Substitutions in a nanobody against a Sinorhizobium NUDIX hydrolase

The starting design is a nanobody modelled against a NUDIX hydrolase from Sinorhizobium, possibly one domain of the full protein. All structures here are predictions, and every change in binding is a computer model's judgement of them, not a measurement.

Target sequence: MWGFYNRFYGKVVSLITVRPSYLARLAPHASSLMKGGAAQQIGAICYRTNEMGAVEVLLITTRDSGRWTIPKGWPIENLKPHQAAEREAWEEAGVAGKAKKRALGYFTYLKTLGDGQTTPSVVEVFSLKGDELHLEFPERGEREVAWLSPVEAARRVQEPELKGLLMRMLKEPLR

Starting nanobody: EVQLVESGGGLVQAGGSLRLSCVASGITFDDYSIAWYRQPPGNERDWVATISGGRTYYADSVKGRFTVSRDNAKNTLYLQMNSLEPEDTATYYCWDVYSRIWGQGTLVTVSS

Modelled complex:
């Protein structure tokens, strides 16, 4: 009996630790990234401070696959990037607030195009203080929305760079 | 200083039409950024319509009846409301995404 449990747990642990990595899926696109062929997008890490003084950040689900991510979209002609982040936060999640002008950082993900092909997308990310929550907004009901600790948010997203940006929110708003 | 001033509200019979205006000052309209909201009596503010990036967006409850438009020379956003129903009774606000400023609102009452 004991020997079967050990073999079972060992196999389960091995199966859990052996997955296709995000980096392995990104590697075929490295040439395109180096040539500047990646799509360019703008994203917002919306944050707030709860009554216990802890920082929370906002995640939403994608409409297509239900994967957890931050509000993001295409650049807008004649808008500064941080203003595009403000618009995406409101349109997708009902968060109205001010984004810092300086980007927090960048992350890359594989975007599925309408023809089923994938292309890398580089997302310029801005931190955005969530001063107001609008209960009604353009995309209400199209996505799940969750306010989470930075640690829990980082656990839910797949992109290593985005995990790092979310973890920085433990200190960034206080600086 | 950004200011938004709504006007054009009033009493109208069901089936009627009304055009609201929102005049902005202290900021030049871009082709985006300003939304119409409404607050029915005793209820929360509901999103109505947005003009953004040259496209228009509408809440399902007003699609086909309401049209949002803009006159950049006058720095004015319009809401044309047709086929009005008693359920459209509300105070109508414009809201600027970037300054996060609300107008003072204009009351629309639709009688049956």
């Amino acid at each position: 009996m004991w020997g079967f449990y050990n073999r079972f747990y060992g196999k389960v642990v091995s199966l859990i630790t052996v997955r296709p990595s995000y980096l392995a899926r990104l590697a075929p696109h490295a040439s395109s990234l180096m040539k500047g062929g990646a799509a360019q997008q703008i994203g917002a890490i919306c944050y707030r401070t709860n009554e216990m003084g802890a920082v929370e950040v906002l995640l939403i689900t994608t409409r297509d696959s239900g994967r957890w991510t931050i509000p993001k979209g295409w650049p807008i002609e004649n808008l500064k990037p941080h203003q595009a982040a403000e618009r995406e936060a409101w349109e997708e999640a009902g968060v109205a607030g001010k984004a810092k002008k300086r980007a927090l950082g960048y992350f890359t993900y594989l975007k599925t195009l309408g023809d089923g092909q994938t292309t890398p997308s580089v997302v310029e990310v801005f931190s955005l203080k969530g001063d107001e929550l609008h209960l009604e907004f353009p995309e209400r009901g199209e996505r799940e929305v969750a306010w989470l600790s930075p640690v829990e948010a980082a656990r839910r997203v797949q992109e290593p760079e985005l995990k790092g940006l979310l973890m920085r929110m433990l200190k960034e708003p206080l600086r | 200083e950004v200011q938004l001033v709504e006007s054009g509200g009033g009493l109208v019979q069901a089936g009627g039409s009304l055009r609201l205006s929102c005049v902005a000052s202290g900021i030049t309209f871009d082709d985006y950024s300003i939304a119409w909201y409404r607050q029915p009596p005793g209820n929360e503010r509901d999103w109505v319509a947005t003009i953004s990036g040259g496209r228009t967006y509408y809440a399902d409850s007003v699609k086909g009846r309401f049209t949002v438009s803009r006159d950049n020379a006058k720095n004015t956003l319009y809401l044309q409301m047709n086929s009005l129903e008693p359920e459209d009774t509300a105070t109508y606000y414009c809201w600027d995404v970037y300054s996060r400023i609300w107008g003072q609102g204009t009351l629309v009452t639709v009688s049956s």

Residues are numbered sequentially along each chain, not by an antibody scheme. The nanobody sits over a target helix and its neighbouring loops and strands. Binder residues Ala35, Tyr37, Trp47, Thr50, Trp95 and Val97 surround the target's Trp90. The binder's CDR2 loop reaches target Arg87, while CDR3 extends to Leu79 and Gln83 on one side and Ala96 and Gly97 on the other. Each variant is made from, and compared with, the best design so far, called the baseline.

Problem: Binder Tyr32 in CDR1 grazes target Leu79 and Gln83, and Trp95 in CDR3 lies against target Trp90, Ala96 and His134. What does Tyr32Glu + Trp95Phe do?

Solution: The modelled interface deteriorates sharply, and the variant cannot be placed reliably. Phenylalanine may be too small to fill the tryptophan's space, but the new charge at position 32 could also be responsible.

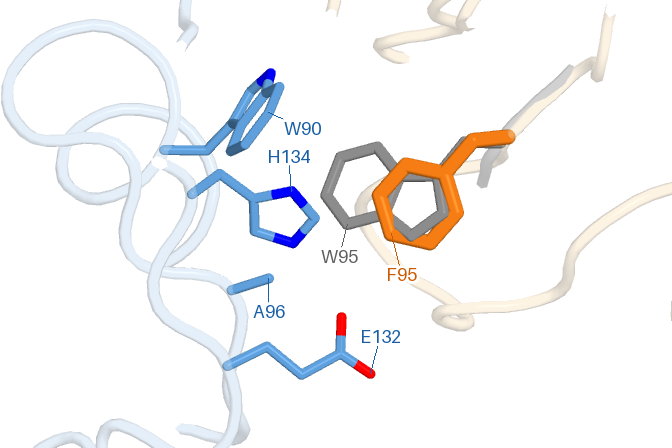
Trp95Phe near target Trp90, Ala96 and His134, with the old side chain gray, the new one orange and target residues blue. Here and below, any dashes link polar atoms that lie close in one sampled model; some don't hold up in repeat predictions, and the text doesn't count them.

Problem: Binder Arg100 in CDR3 rests on target Ala96 and Gly97, and Tyr32 still skims Leu79 and Gln83. How does the conservative pair Tyr32Phe + Arg100Lys fare?

Solution: The pair is predicted to be harmful, leaving the binding position uncertain. Lysine keeps the charge but lacks arginine's flat guanidinium group, and phenylalanine lacks tyrosine's hydroxyl. Either loss might matter.

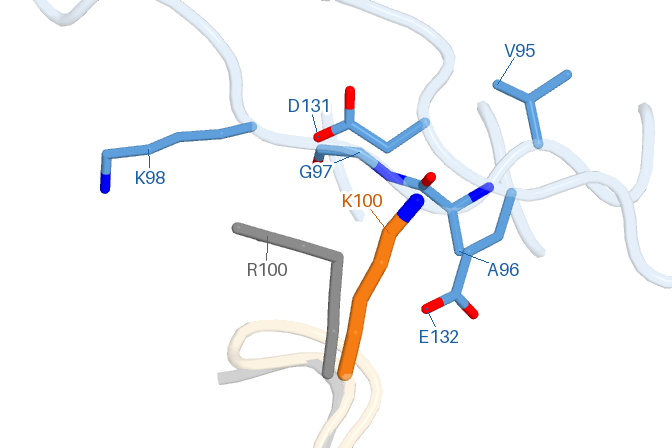
Arg100Lys, laid onto the baseline pose, near target Ala96, Gly97 and Asp131.

Problem: Binder Asp30 in CDR1 only brushes Asn78 in a target loop. What follows from Asp30Asn?

Solution: The modelled interface improves, and this variant becomes the baseline. Asn30 makes the same faint contact, while binder Asp46 no longer sits close to the like-charged target Glu136. A neutral side chain may suit a loop that carries Glu77, though the local contacts do not explain the gain.

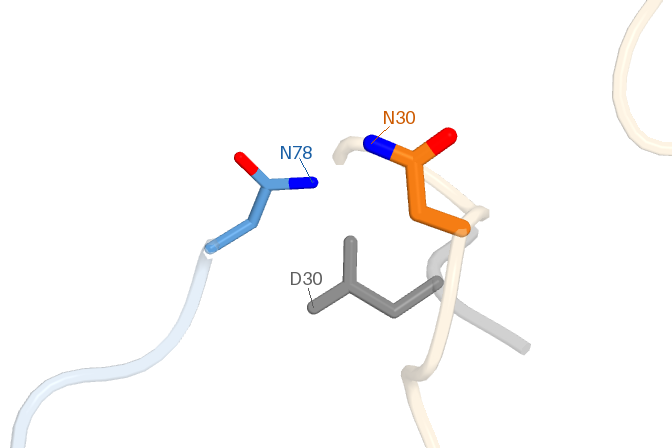
Asp30Asn beside target Asn78, with the old binder laid onto the new pose.

Problem: In CDR1, binder Asp31 leans on target Ile76, and Ser33 on target Arg87. What is the effect of Asp31Asn + Ser33His?

Solution: This combination is predicted to be very harmful, and no dependable pose emerges. Histidine may crowd the helix where a small serine fits, although the two substitutions are not separated here.

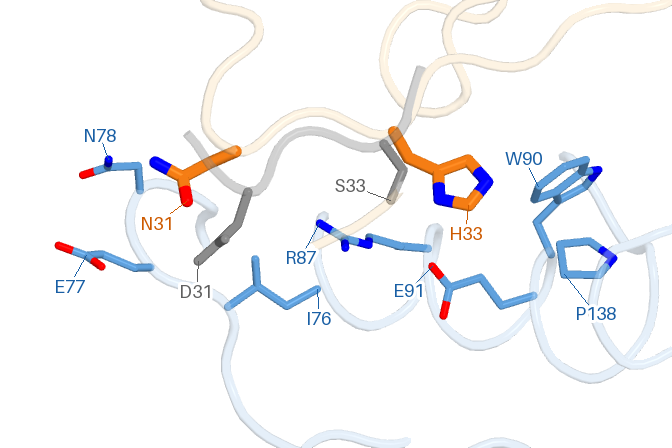
Asp31Asn + Ser33His near target Ile76, Asn78, Arg87 and Trp90.

Problem: Binder Asp31 touches target Ile76, Gly53 in CDR2 just reaches Arg87, and Val97 in CDR3 meets Trp90. What happens with Asp31Asn + Gly53Thr + Val97Leu?

Solution: The modelled interface improves, so all three substitutions join Asp30Asn in the baseline. Asn31 touches target Leu79 and hydrogen-bonds to Gln83, the Thr53 backbone bonds to Arg87, and the longer Leu97 spans Glu86, Arg87 and Trp90. Binder Arg55 gains a salt bridge to target Glu91, though it also nears the positive Arg87.

In exchange, binder Ser33 and Tyr98 lose their packing against Arg87, Ser52 loses a bond to Glu91, and Asp46 returns close to Glu136. Fuller coverage of the helix probably outweighs these costs, but no single substitution can take the credit.

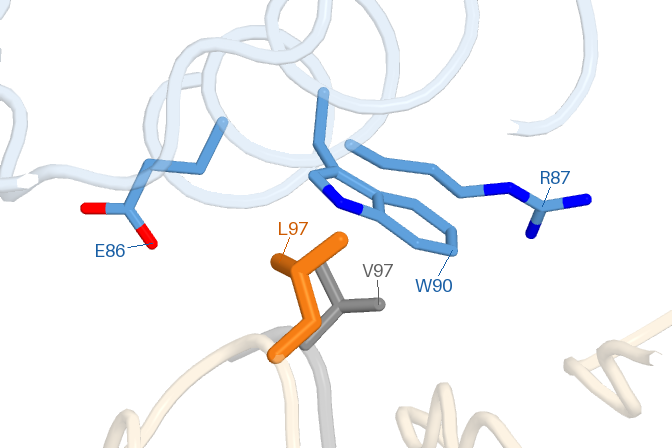
Val97Leu beside target Glu86, Arg87 and Trp90.

Problem: Binder Asn31 now contacts target Leu79 and hydrogen-bonds to Gln83. How does Asn31Arg compare?

Solution: The substitution is predicted to be harmful. Arginine keeps the Leu79 contact but not the hydrogen bond. Binder Leu97 also leaves target Glu86, and Trp102 leaves His134. A short amide apparently fits this spot better than a long, charged side chain.

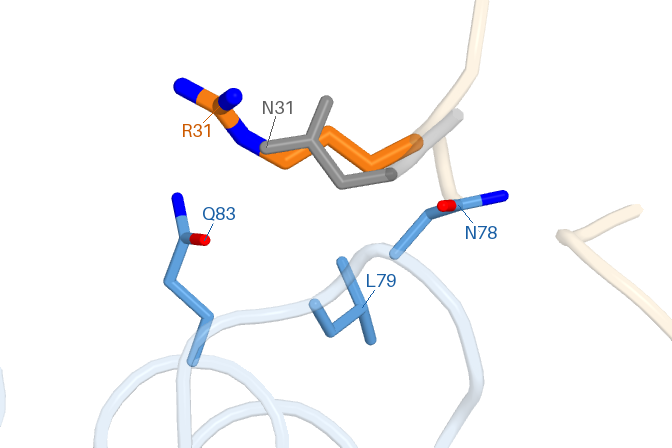
Asn31Arg near target Asn78, Leu79 and Gln83.

Problem: In CDR2, binder Thr50 lies against target Trp90 and Ser52 hydrogen-bonds to Arg87, while Asn31 holds Leu79 and Gln83. What comes of Asn31Arg + Thr50His + Ser52Pro?

Solution: The modelled interface deteriorates. His50 touches target Trp90, Glu91 and Pro138 and bonds to Glu91, but Arg31 makes no lasting contact, and Pro52 meets Arg87 without a hydrogen bond. The binder also loses the Thr53 bond to Arg87 and the Arg55 salt bridge. The histidine's new contacts seem insufficient to offset these losses.

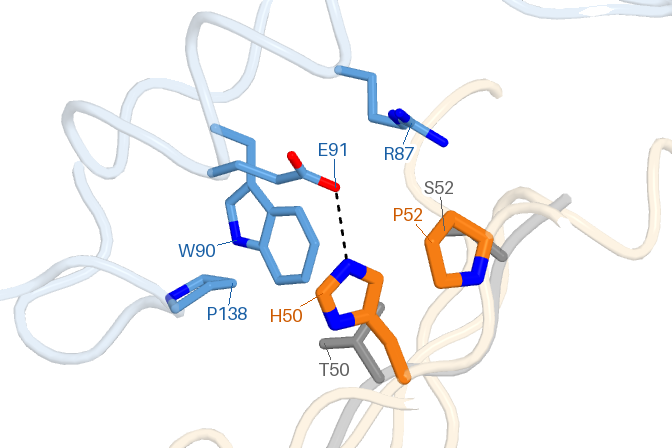
Thr50His + Ser52Pro near target Arg87, Trp90, Glu91 and Pro138.

Problem: Binder Arg55 in CDR2 pairs with target Glu91 while lying against Arg87. Thr50 touches Trp90, and Asn31 touches Leu79 and Gln83. What does Asn31Met + Thr50Leu + Arg55Gln bring?

Solution: A large deterioration follows in the modelled interface. Leu50 reaches target Trp90 and Pro138, but neither Met31 nor Gln55 stays in contact. The binder's Tyr32 backbone gains a bond to Arg87 as Thr53 loses its own, while Tyr57 leaves Glu91 and Leu97 leaves Glu86. Giving up polar anchors in both loops is a plausible cause.

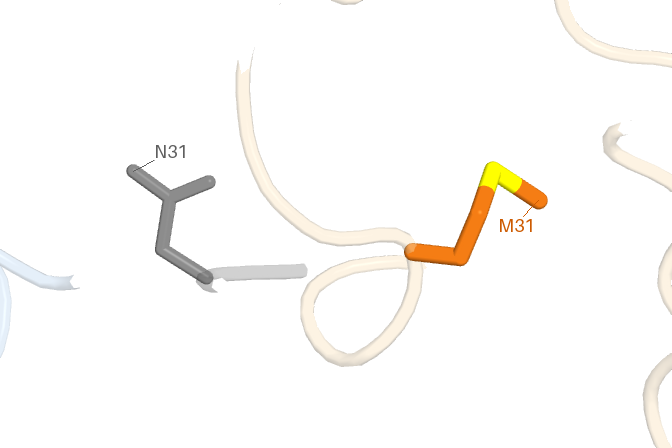
Asn31Met, with the old binder laid onto the new pose and no target residue near enough to draw.

Problem: Binder Tyr98 in CDR3 lies across target Leu79, Gln83 and Glu86. What is predicted for Tyr98Ile?

Solution: On its own, this substitution is predicted to be very harmful. Ile98 retains only Gln83. CDR1 picks up contacts with target Glu77, Leu79 and Glu91, but binder Trp47 parts from Trp90 and Thr53 loses its bond to Arg87. The short, branched side chain probably cannot bridge loop and helix as the aromatic ring does.

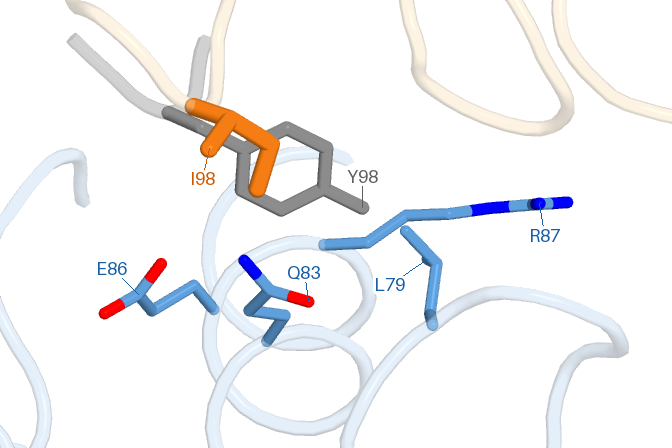
Tyr98Ile near target Leu79, Gln83, Glu86 and Arg87.

Problem: Binder Arg55 forms a salt bridge with target Glu91, and Arg100 forms one with Asp131 while resting on Ala96 and Gly97. Tyr98 covers Leu79, Gln83 and Glu86. How does Arg55Ser + Tyr98Arg + Arg100Leu fare?

Solution: The modelled interface deteriorates severely, with no trustworthy placement of the binder. The variant removes both salt-bridging arginines and the aromatic ring together, so any of these could account for it.

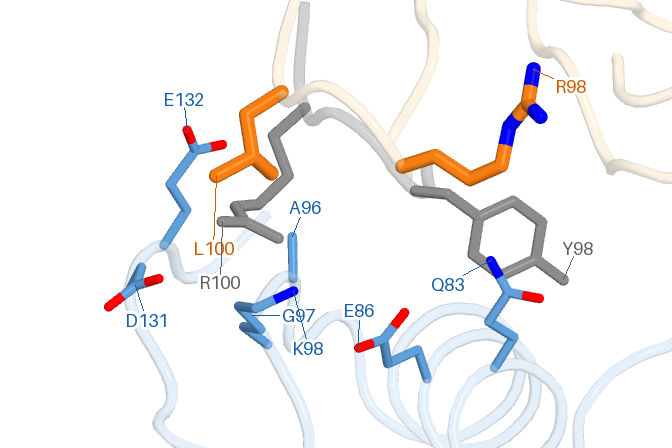
Tyr98Arg + Arg100Leu, laid onto the baseline pose, near target Gln83, Glu86, Ala96, Gly97 and Asp131.

Problem: Binder Asn31 bonds to target Gln83, the Thr53 backbone bonds to Arg87, and Leu97 nestles against Glu86, Arg87 and Trp90. What does Asn31Gly + Thr53Gly + Leu97Phe do?

Solution: The set is predicted to be very harmful, and the pose becomes uncertain. The glycines may loosen their loops, and a rigid ring may be too bulky at position 97, where both valine and leucine fit.

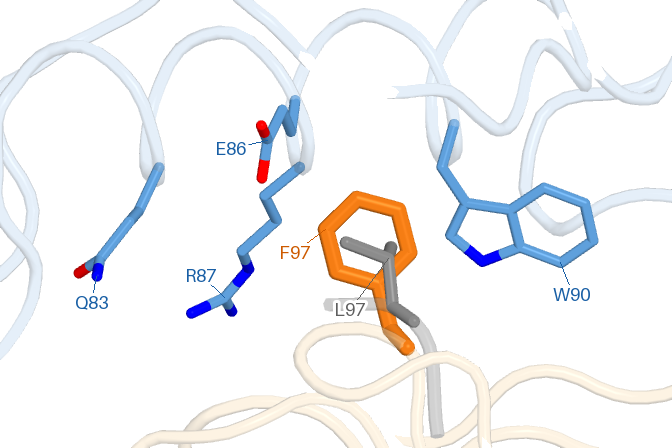
Leu97Phe near target Glu86, Arg87 and Trp90.

Problem: Binder Tyr57 in CDR2 touches target Glu91 and Pro138, and Trp95 meets Trp90, Ala96 and His134. What follows from Tyr57Asn + Trp95Phe?

Solution: The modelled interface deteriorates greatly, again without a reliable pose. Both variants carrying Trp95Phe behave this way, which suggests that the larger ring matters, although neither tests it alone.

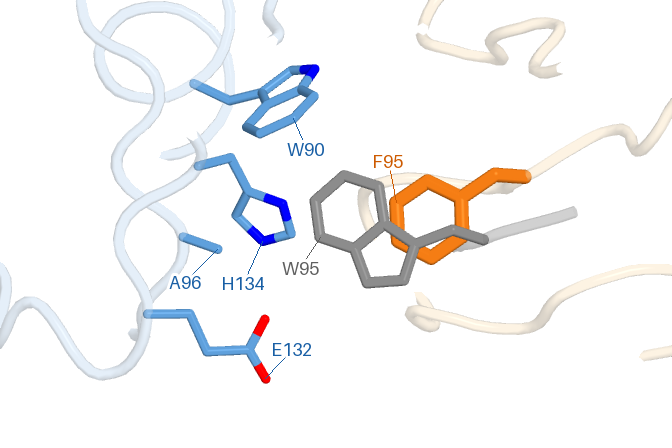
Trp95Phe beside target Trp90, Ala96, Glu132 and His134.

Problem: Neither binder Phe29 in CDR1 nor Gly54 in CDR2 keeps regular contact with the target. What is the effect of Phe29Glu + Gly54Pro?

Solution: The pair is predicted to be helpful, and both substitutions enter the baseline. Glu29 lightly touches target Leu79, Lys80 and Gln83, while Pro54 stays clear. Binder Asn31 gains a bond to the target's Glu77 backbone, and Ser52 now lies against Arg87 and bonds to Glu91. Glutamate may complement Lys80 and proline may stiffen CDR2, but their shares are unknown.

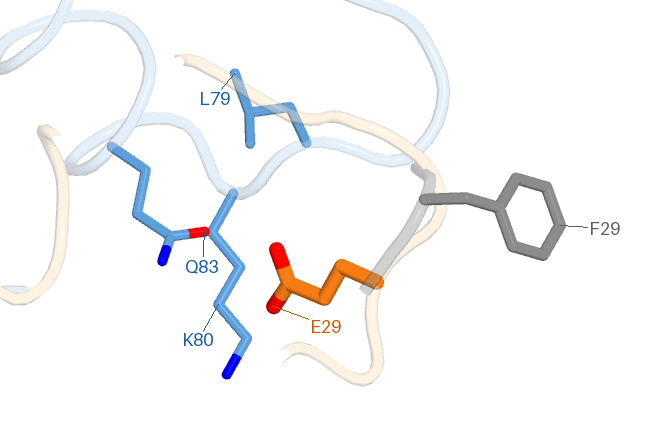
Phe29Glu near target Leu79, Lys80 and Gln83, with the old binder laid onto the new pose.

Problem: Binder Ser52 lies against target Arg87, bonds to it through the backbone, and also hydrogen-bonds to Glu91. What happens with Ser52Pro alone?

Solution: The modelled interface deteriorates sharply. Pro52 has no persistent contact with the target, and a new contact between binder Tyr98 and target Glu86 does not compensate. Proline has neither a hydroxyl nor a backbone NH and restricts the loop's shape, which likely explains why both variants carrying it lose serine's hydrogen bonding.

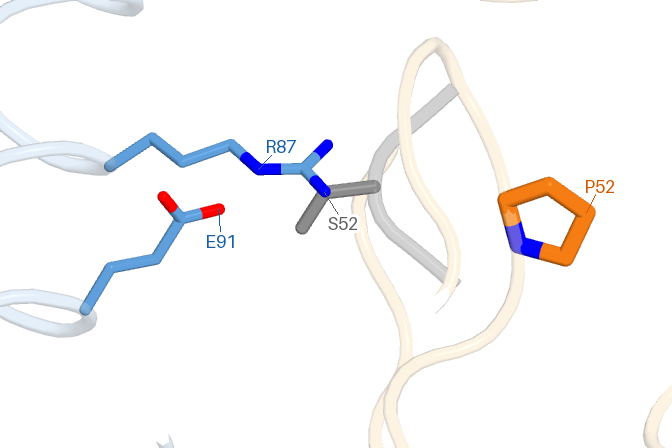
Ser52Pro beside target Arg87 and Glu91.

Problem: The binder's Thr53 backbone bonds to target Arg87, Tyr57 now only grazes Glu91 and Pro138, and Leu97 covers Glu86, Arg87 and Trp90. What comes of Thr53Arg + Tyr57Asn + Leu97Tyr?

Solution: Together they are predicted to be very harmful, and the model finds no settled pose. Arg53 might repel target Arg87, and an aromatic ring at position 97 again accompanies a large loss. Tyr57Asn also recurs, so the cause remains open.

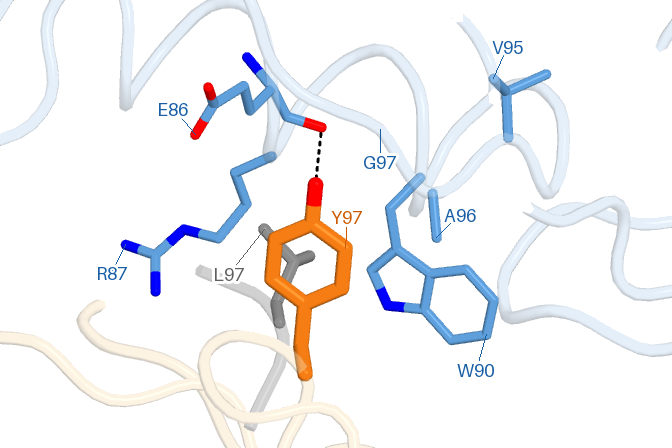
Leu97Tyr near target Glu86, Arg87, Trp90 and Ala96.

Problem: Binder Ser33 is now in only faint contact with target Arg87. How does Ser33His fare alone?

Solution: The modelled interface deteriorates. His33 presses against target Arg87 and Trp90, and the binder gains a Ser52 hydrogen bond to Arg87 and contacts with Glu86 through Tyr98 and Glu132 through Arg100. However, Asn31 loses its bond to Glu77, Ser52 its packing against Arg87, and Leu97 its contact with Glu86. The ring seems to displace its neighbours, which also fits the earlier result for Asp31Asn + Ser33His.

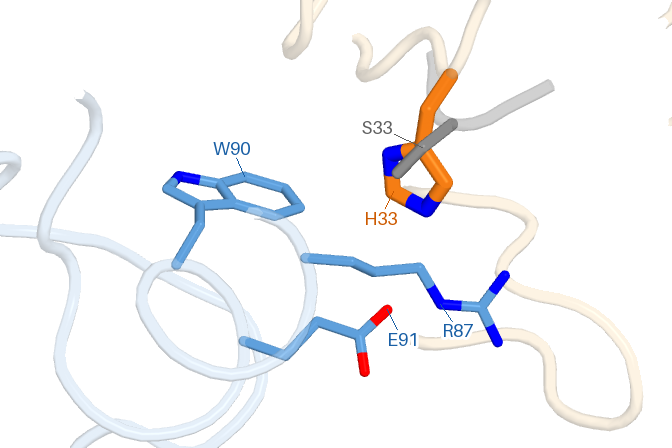
Ser33His near target Arg87, Trp90 and Glu91.

The best design overall carries Phe29Glu + Asp30Asn + Asp31Asn + Gly53Thr + Gly54Pro + Val97Leu. Its modelled interface is much improved over the start and is predicted with confidence.

Final nanobody: EVQLVESGGGLVQAGGSLRLSCVASGITENNYSIAWYRQPPGNERDWVATISTPRTYYADSVKGRFTVSRDNAKNTLYLQMNSLEPEDTATYYCWDLYSRIWGQGTLVTVSS

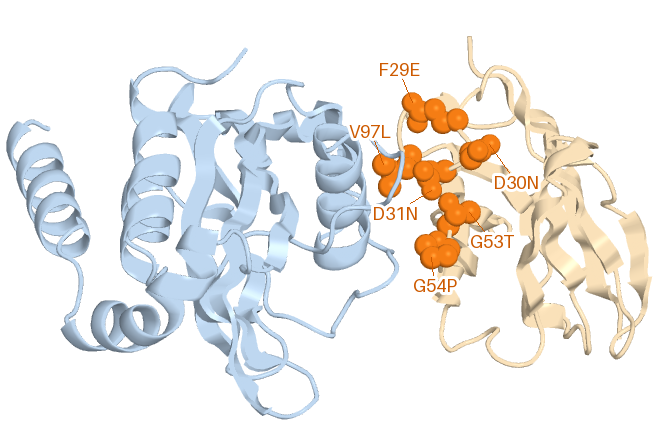
The whole final complex, with the target pale blue, the binder pale orange and the side chains that differ from the start as orange spheres.

The predictions favor a binder that encloses target Trp90 with aromatic and compact side chains: Ala35, Tyr37, Trp47, Thr50, Trp95 and Leu97. Binder Tyr37 adds hydrogen bonds to target Trp90, His134 and the Glu136 backbone, and Trp102 touches His134. Around this core, they favor a small hydrogen-bonding serine at binder position 52 for target Arg87 and Glu91, a short amide at 31 for the Glu77 to Leu79 loop, and tyrosine at 98 for Leu79, Gln83 and Arg87. A neutral residue is preferred at 30, and Arg100 supplies a salt bridge to target Asp131. Glu29, Thr53, Pro54 and Leu97 are supported only as members of groups.

The clearest things to avoid, each predicted to be harmful alone, are arginine at 31, histidine at 33, proline at 52 and isoleucine at 98. A smaller ring at 95, an aromatic at 97 and replacement of Arg55, Tyr57 or Arg100 also look unfavorable, though only in combination with other substitutions.